Researcher: The target is a bacterial RelE/ParE family toxin from a type II toxin-antitoxin system: MEFIEFSHFAKNLSLLGDDDEYLDLQLHLMERPESGAVIPGSGGLRKLRWAGSGRGKRGGLRLIYYYVTAEGQILLLHLYAKNEMEDLDSQMTRQLKQLVTEHLV

The starting binder is a nanobody: EVQLVESGGGLVQPGGSLRLSCAASGRDISFYEMAWFRQAPGQEREFVAGINSADDTTLYADSVRGRFTNSRDNSKNTLYLQMNSLRAEDTAVYYCAADIALVRRSIATESNYRYWGQGTLVTVSS

Modelled complex:
């Protein structure tokens, strides 16, 4: 399983608190790459609600990602706290969809 | 698709200053790594300065460090290169380049950039 970090995800990576929390997120996605709900109309973007691993952790996070099944890749697109945005707005969704399309070409 | 337009080039005396702009359209540049490259006549294109989208840090070629300042204004969707203490060897066509910002990519490698502007000529001559 390969993880590709996009800039918006990487900018917010500190929200996870530490490297062990990020490792736990990666292990979760390796085991359950389709656990995030598909965002309607997004071309296959998924939203995962991350409550934290239970260790010195920040709960209430949202991960936006795309699972490239044929290549065993996860595109880590965006990470944010739930109180910053209840839902991803349509403009951001369109931009992330376009970035995924551009990356896969 | 990203479209990039450079401006601000011109003729300047040694020791002078110029500010280059690279206006982007089609996409929000906060999603992209962006860089300046330059090519003098008969030379290979070389990296000048790049900006990492993840943390906005700038990498500079050794030949320009301390003289050039790379900056980005996301509200204007524009990348800037402030060039001070210009020398004759800075004479070149300067290109703006962009690609999707991914962690662990080399900012200085020209083949990593999909989108390129047309270039703007800087001539440093007395």
């Amino acid at each position: 399983m390969e993880f590709i970090e996009f800039s918006h995800f990487a900018k917010n990576l500190s929200l996870l608190g530490d490297d062990d929390e990020y490792l736990d997120l990666q292990l979760h996605l390796m085991e359950r790459p389709e656990s995030g709900a598909v965002i309607p109309g997004s071309g296959g973007l998924r939203k995962l609600r991350w409550a934290g691993s239970g260790r010195g952790k920040r709960g209430g996070l949202r991960l936006i990602y795309y699972y490239v099944t044929a290549e065993g890749q996860i595109l880590l697109l965006h990470l944010y706290a739930k109180n910053e945005m209840e839902d991803l707005d349509s403009q951001m969704t369109r931009q992330l969809k376009q970035l995924v399309t551009e990356h896969l070409v | 698709e990203v479209q990039l337009v450079e401006s601000g080039g011109g003729l300047v005396q040694p020791g002078g200053s110029l500010r280059l702009s690279c206006a982007a359209s089609g996409r929000d540049i906060s999603f992209y790594e962006m860089a300046w490259f330059r090519q003098a006549p008969g030379q290979e294109r070389e990296f000048v300065a790049g900006i990492n989208s993840a943390d906005d840090t700038t990498l500079y070629a050794d030949s320009v460090r301390g003289r050039f300042t790379n900056s980005r204004d996301n509200s204007k969707n524009t990348l800037y290169l402030q060039m001070n203490s210009l020398r004759a060897e800075d004479t070149a066509v300067y290109y703006c380049a962009a690609d999707i910002a991914l962690v662990r990519r080399s900012i200085a490698t020209e083949s990593n950039y999909r989108y390129w502007g047309q270039g703007t000529l800087v001539t440093v001559s007395s």

Where do they meet?

Modeller: The nanobody's CDR3 loop runs along target residues Ile4 to Ser7 and, with CDR1, covers the target helix spanning Met92 to His103. CDR2 sits near target Lys11. Numbering is sequential along each chain, not an antibody scheme. All structures and binding changes here are computed predictions, not measurements.

Researcher: True or false: p.Thr57Ser is predicted to cost the nanobody some binding.

Modeller: False; it gains predicted binding, and the mutation is kept. Neither side chain at this CDR2 position makes a lasting target contact. Binder Arg72 no longer sits near the similarly charged target Lys11, which may ease repulsion, but no direct contact explains the gain.

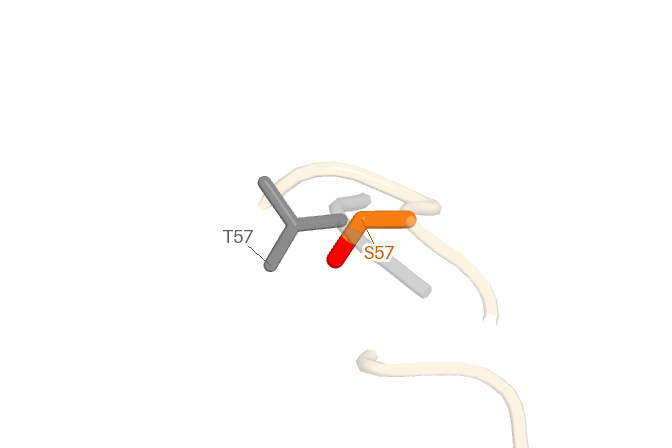
Close-up of p.Thr57Ser, with the old side chain gray and the new one orange; target residues, blue elsewhere, are too distant to be drawn. Dashes in these pictures mark polar contacts in a single prediction; the text follows the consensus of the predictions, so the two can differ.

Researcher: What is the predicted consequence of p.Tyr32Arg, p.Ile100Arg and p.Leu102Asn?

Modeller: Decline, and a large one against the best design so far. The variant has no reliable placement. The original side chains cover target Ile4, Phe6 and Leu99, a greasy surface that probably suits these charged and polar replacements poorly.

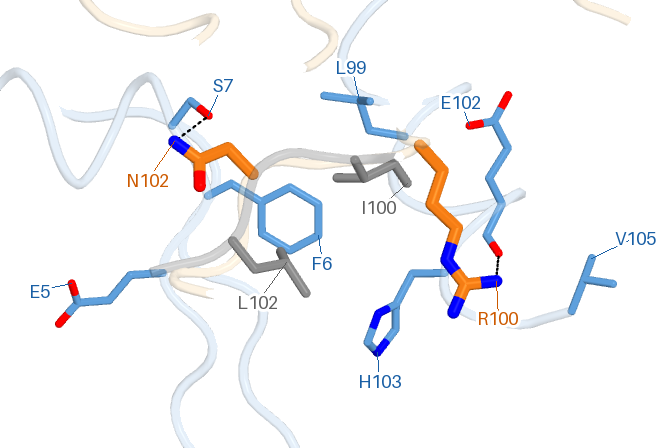
Mutations p.Ile100Arg and p.Leu102Asn, with target Phe6, Leu99, Glu102 and His103.

Researcher: Verdict on p.Ser53Ala, p.Ala54Thr and p.Ala101Gly?

Modeller: Strongly beneficial in the prediction, and all three carry forward. Binder position 53 gives up a backbone hydrogen bond to target Lys11. Thr54, however, hydrogen-bonds to target Ser7 and rests against Ala10, where alanine only grazed the surface; threonine offers both a hydroxyl and a methyl group. Binder Gly101 preserves the backbone pairing with target Ser7, and binder Leu102 adds a backbone bond there. No single mutation can take the credit.

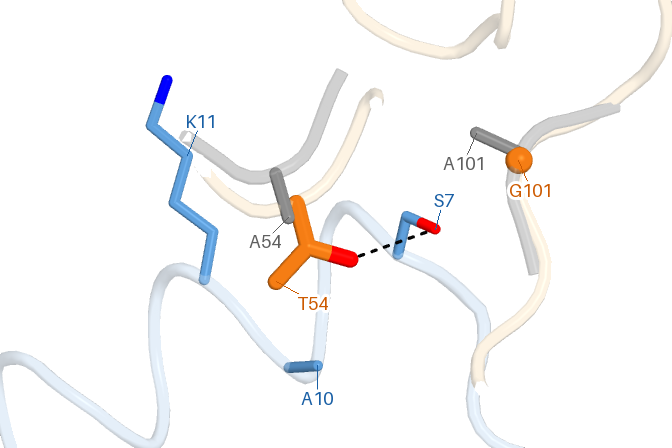
Mutations p.Ala101Gly and p.Ala54Thr, with target Ser7, Ala10 and Lys11.

Researcher: True or false: p.Ile100Pro would weaken modelled binding.

Modeller: True, severely. Binder Ile100 bridges target Phe6 and the helix residues Leu99, Glu102 and His103. Proline reaches only Leu99 and Glu102, and several hydrogen bonds to target Ser7 disappear. Its compact, rigid ring probably underfills the site and distorts the loop, outweighing some extra CDR1 packing.

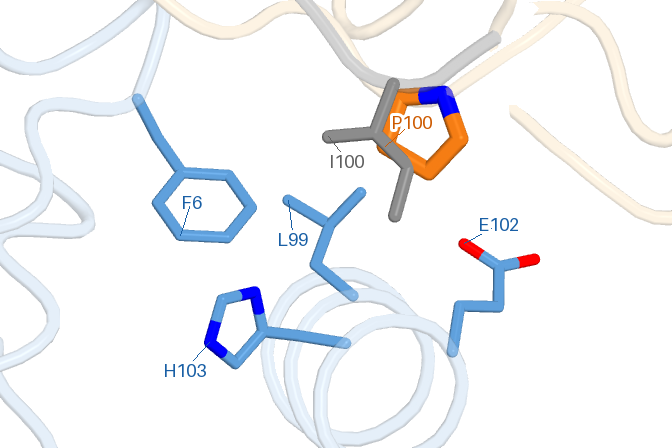
Mutation p.Ile100Pro, with target Phe6, Leu99, Glu102 and His103.

Researcher: A verdict on p.Ala53Ser, p.Thr54Ala and p.Thr109Ser?

Modeller: Decline, a steep one in predicted binding. Binder Ser53 now hydrogen-bonds to target Ser7, but Ala54 loses threonine's bond and its packing against target Ala10. Binder position 109 has no stable contact either way. Since Gly101 remains, this suggests that the CDR2 pair contributes to the earlier gain, though the mutation at 109 clouds the comparison.

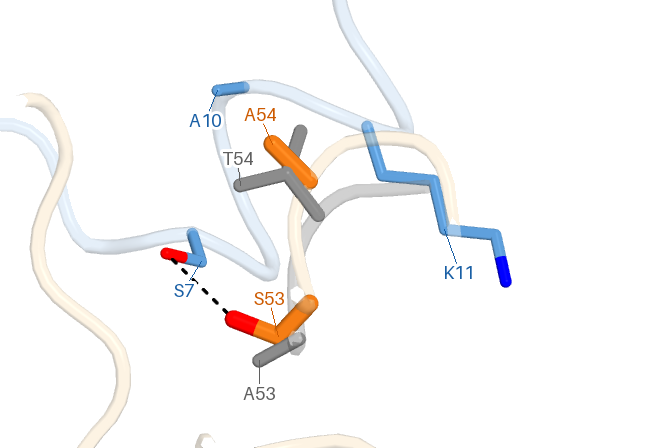
Mutations p.Thr54Ala and p.Ala53Ser, with target Ser7, Ala10 and Lys11.

Researcher: Your verdict on p.Leu102Ile with p.Arg104Gly?

Modeller: Beneficial by prediction, making this the best design so far. Binder Ile102 lies against target Ile4 and Phe6, whereas leucine in the preceding best reaches only Phe6, and the backbone bond to target Ser7 stays. Binder position 104 engages the target in neither form. Isoleucine's branching may suit this strand-like stretch, but either mutation could be responsible.

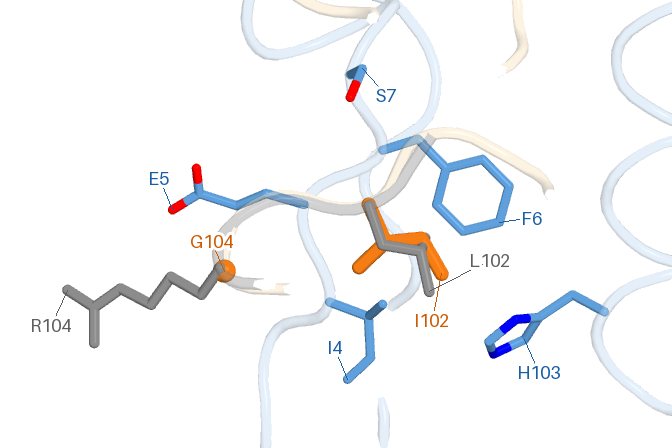
Mutations p.Leu102Ile and p.Arg104Gly, with target Ile4, Glu5, Phe6 and Ser7.

Researcher: True or false: p.Ile100Phe, p.Gly101Lys and p.Tyr115Phe would cost predicted binding.

Modeller: True, a great deal, and no dependable arrangement emerges. Bulkier residues at binder positions 100 and 101 may crowd the approach to target Phe6 and Ser7. Phe115 also lacks the hydroxyl that tyrosine offers target Glu102. The trial cannot separate these effects.

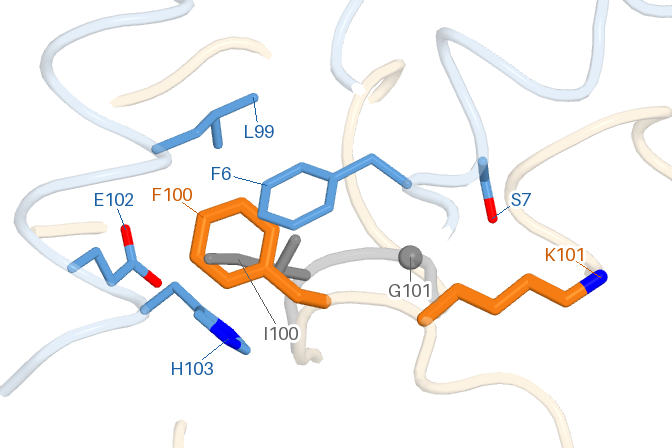
Mutations p.Ile100Phe and p.Gly101Lys laid onto the earlier design's pose, with target Phe6, Ser7 and Leu99.

Researcher: Describe p.Arg27Pro, p.Ala53Glu and p.Tyr115Phe.

Modeller: Decline, as modelled. Target Glu102 loses both its salt bridge with binder Arg27 and its hydrogen bond from Tyr115, although the replacements still lean on the helix. Binder Glu53 bonds to the backbone of target His8, while Thr54 lets go of target Ser7 and Ala10. The new contacts apparently fail to repay those lost.

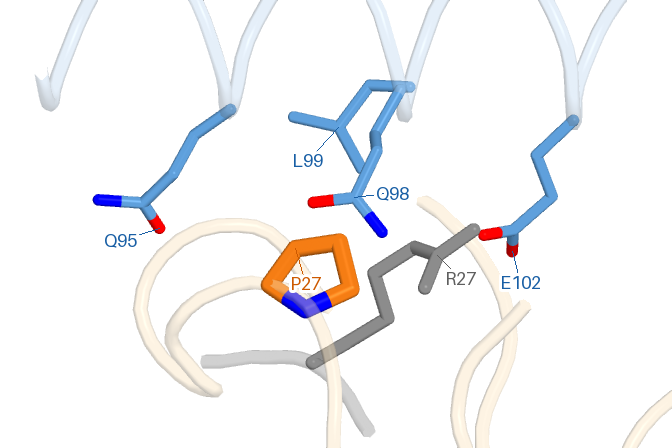
Mutation p.Arg27Pro, with target Gln95, Gln98, Leu99 and Glu102.

Researcher: Verdict on p.Arg27Asn and p.Ser30Trp?

Modeller: Neutral; predicted binding is about the same, and neither is kept. The salt bridge to target Glu102 goes, as do several bonds to target Ser7. In exchange, binder Asn27 and Asp28 hydrogen-bond to target Gln95, and the backbones of binder Gly26 and Trp30 bond to target Gln98 and Lys11 respectively. Gains and losses seem to cancel.

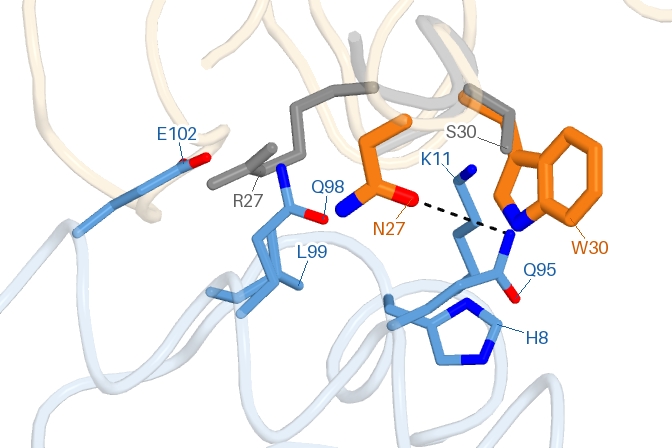
Mutations p.Arg27Asn and p.Ser30Trp, with target Lys11, Gln95, Gln98 and Glu102.

Researcher: True or false: p.Ile100Leu with p.Gly101His would reduce computed binding.

Modeller: True, sharply, and the binder's placement becomes uncertain. Leucine preserves the hydrophobic character of position 100, so suspicion falls on histidine, which adds a ring where the binder backbone pairs with target Ser7. Leucine's different shape could also matter.

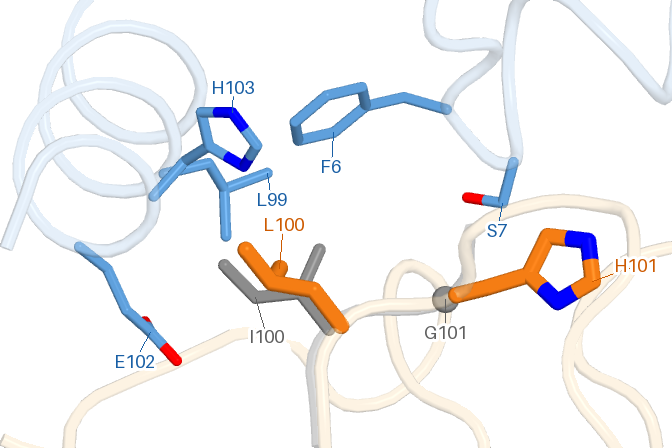
Mutations p.Ile100Leu and p.Gly101His, with target Phe6, Ser7, Leu99 and His103.

Researcher: A verdict on p.Tyr32Asn alone?

Modeller: Decline, in predicted binding. Binder Tyr32 lies against target Leu99 and Glu102 and hydrogen-bonds to the latter. Asparagine holds no lasting contact, presumably because it is too short, and several bonds to target Ser7 also vanish. Being polar is apparently not enough here.

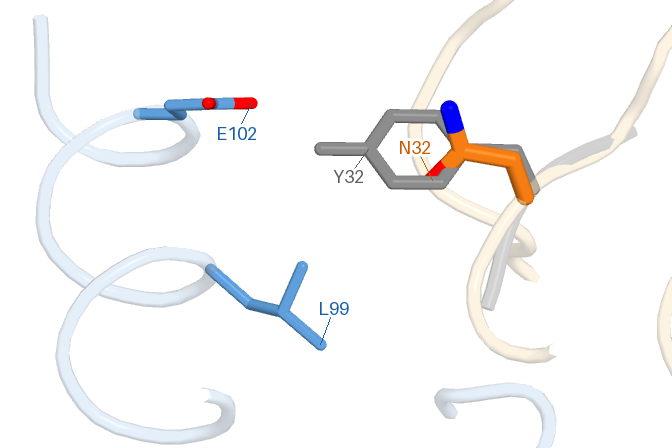
Mutation p.Tyr32Asn, with target Leu99 and Glu102.

Researcher: What is the verdict on p.Tyr32Leu, p.Val103Ile and p.Tyr115Met?

Modeller: Highly detrimental in the prediction. Binder Leu32 falls out of contact and Met115 only brushes target Glu102, so both tyrosine hydrogen bonds to that carboxylate are gone. Binder Ile103 keeps the backbone pairing with target Glu5 and also reaches Ala10, but binder Ile102 loses its bond to target Ser7. The missing tyrosines are the likeliest cause.

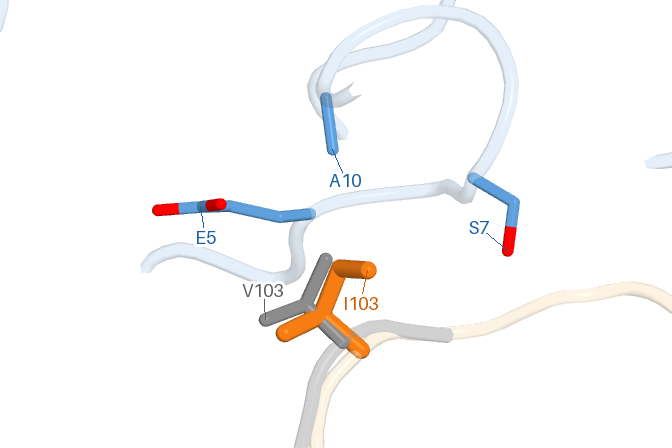
Mutation p.Val103Ile, with target Glu5, Ser7 and Ala10.

Researcher: True or false: p.Arg27Leu, p.Ile100Asn and p.Ile102Leu would cost some binding.

Modeller: True, predicted binding drops. Binder Leu27 cannot form the salt bridge, and Asn100 retains target Phe6 but loses the helix. Binder Leu102 still covers target Ile4 and Phe6, without the bond to Ser7. New CDR1 backbone bonds to target Gln95 and Gln98 may cushion the loss.

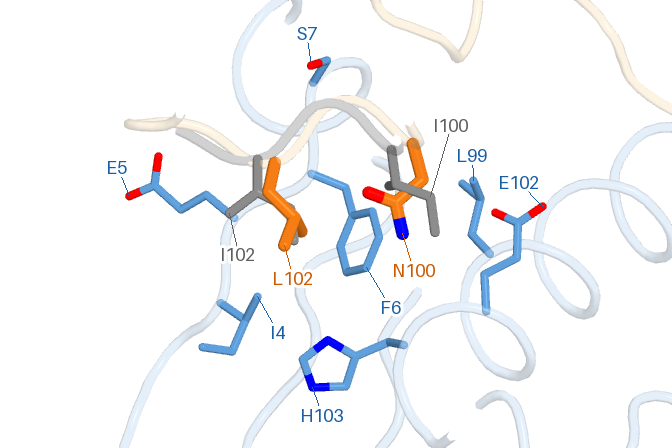
Mutations p.Ile102Leu and p.Ile100Asn, with target Ile4, Phe6, Ser7 and Leu99.

Researcher: Sum up p.Ser30Leu, p.Gly101Tyr and p.Ile102Pro.

Modeller: Decline, a large predicted one, with no trustworthy structure to inspect. Binder Ser30 has no firm contact to lose. Tyrosine adds bulk at 101 and proline removes the backbone NH at 102, so either could disrupt the loop's fit against target Ser7.

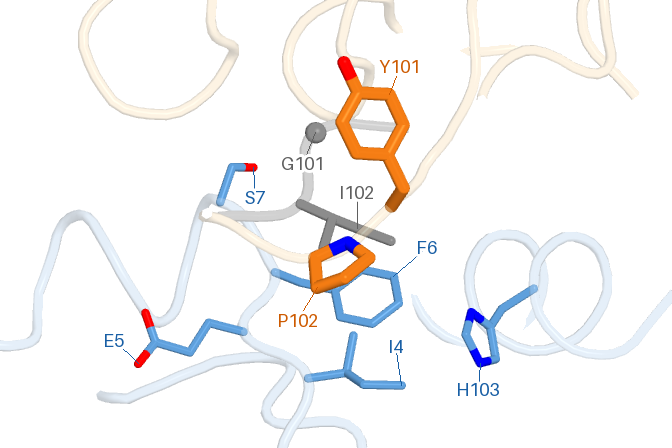
Mutations p.Ile102Pro and p.Gly101Tyr, with target Ile4, Glu5, Phe6 and Ser7.

Researcher: Verdict on p.Gly101Val and p.Val103Arg?

Modeller: Very detrimental to predicted binding, and the complex cannot be modelled with confidence. These binder positions pair backbone to backbone with target Ser7 and Glu5 respectively. Such bonds need the chains close together, which a branched residue at 101 or a long, charged one at 103 may prevent.

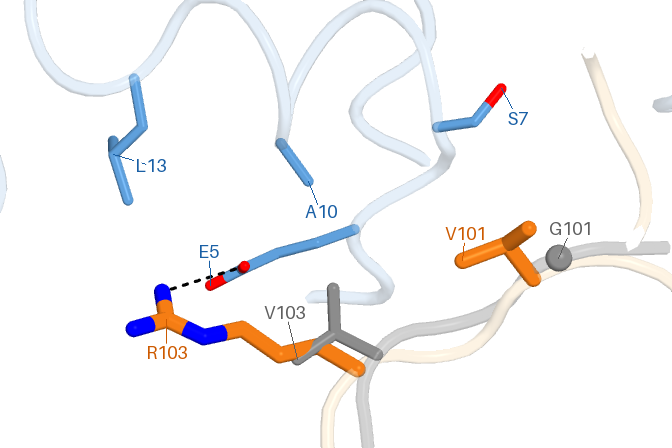
Mutations p.Gly101Val and p.Val103Arg, with target Glu5, Ser7, Ala10 and Leu13.

Researcher: True or false: p.Asp28Gln, p.Tyr32Trp and p.Thr54Gln would lower expected binding.

Modeller: True, by a wide margin. Binder Gln28 settles against target Gln95, but Trp32 makes no stable contact, and binder Ile100 slips off target Glu102 and His103. Binder Gln54 keeps target Ala10 while losing Ser7 and Lys11. A larger aromatic seems no substitute for tyrosine, though the blame may be shared.

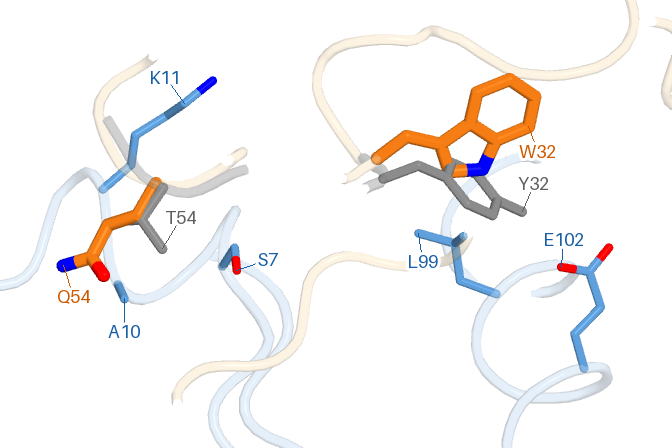
Mutations p.Thr54Gln and p.Tyr32Trp, with target Ser7, Ala10, Leu99 and Glu102.

Researcher: And p.Tyr32Ala?

Modeller: Decline, and the predicted loss is large. Alanine gives up target Leu99 and Glu102 and merely skims Ser7. Binder Arg27 also loses target Gln98, and binder Thr54 loses target Ser7 and Lys11. As a lone mutation, this suggests that tyrosine both grips the helix and helps position neighbouring contacts.

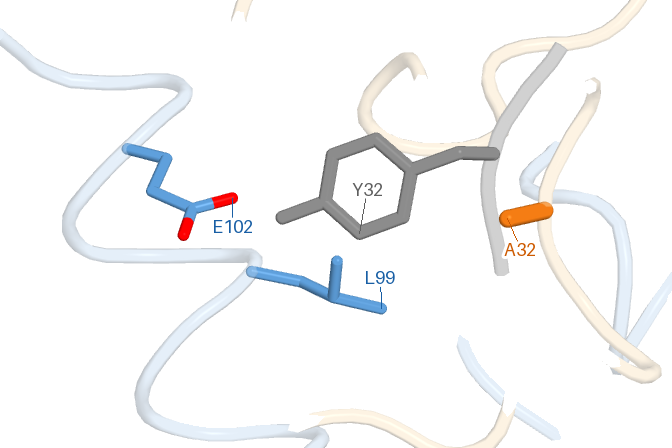
Mutation p.Tyr32Ala, with target Leu99 and Glu102.

Researcher: Verdict on p.Ser30Gln?

Modeller: Neutral in the prediction, so serine stays. Serine has no persistent contact and glutamine only grazes target His8, consistent with a tolerant position at the rim.

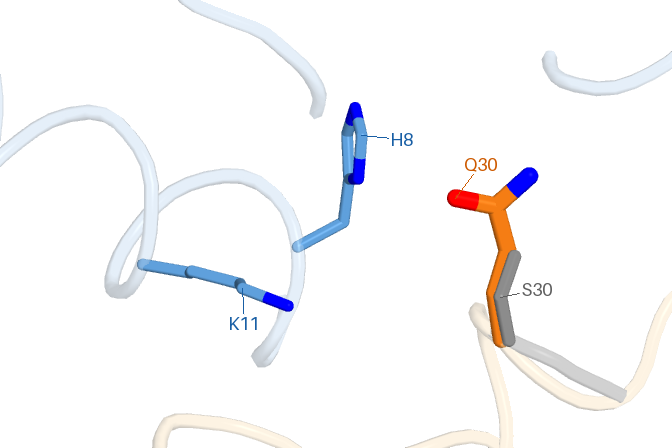
Mutation p.Ser30Gln, with target His8 and Lys11.

Researcher: Which design is best overall?

Modeller: The one carrying p.Ser53Ala, p.Ala54Thr, p.Thr57Ser, p.Ala101Gly, p.Leu102Ile and p.Arg104Gly. Its interface is confidently modelled, and its predicted binding is far better than at the start: EVQLVESGGGLVQPGGSLRLSCAASGRDISFYEMAWFRQAPGQEREFVAGINATDDSTLYADSVRGRFTNSRDNSKNTLYLQMNSLRAEDTAVYYCAADIGIVGRSIATESNYRYWGQGTLVTVSS

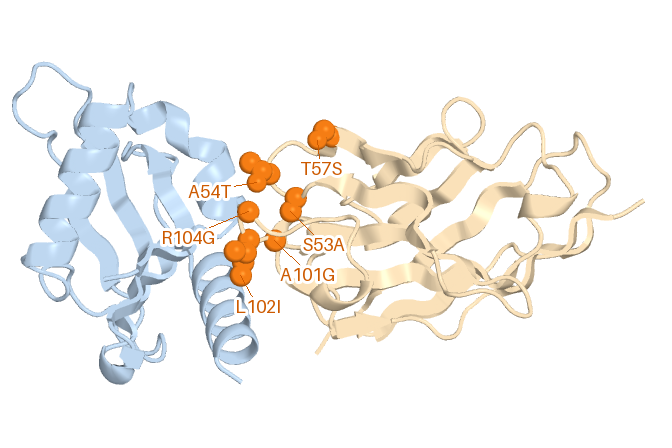
The whole final complex, target pale blue and binder pale orange, with side chains that differ from the start as orange spheres.

Researcher: What does this target want from a binder?

Modeller: The predictions favor a CDR3 whose backbone pairs with target Glu5 and Ser7, through binder Val103 and a small residue at 101, glycine in the best design. They favor branched hydrophobic side chains alongside: binder Ile100 between target Phe6 and the helix, and binder Ile102 over target Ile4 and Phe6. In CDR2 they prefer Ala53 with Thr54, which meets target Ser7, Ala10 and Lys11.

On the helix, they favor surrounding target Glu102 with binder Tyr32, Tyr115 and Arg27. The evidence is clearest for Tyr32, while the arginine's salt bridge appears exchangeable for other polar contacts. Binder Phe31 and Arg114 also touch this helix, but no trial tests them.

The predictions argue against replacing binder Tyr32 or putting proline at 100. Every other replacement of Ile100 or Tyr115, and everything larger than alanine at 101, also accompanies weaker predicted binding, though always alongside other mutations.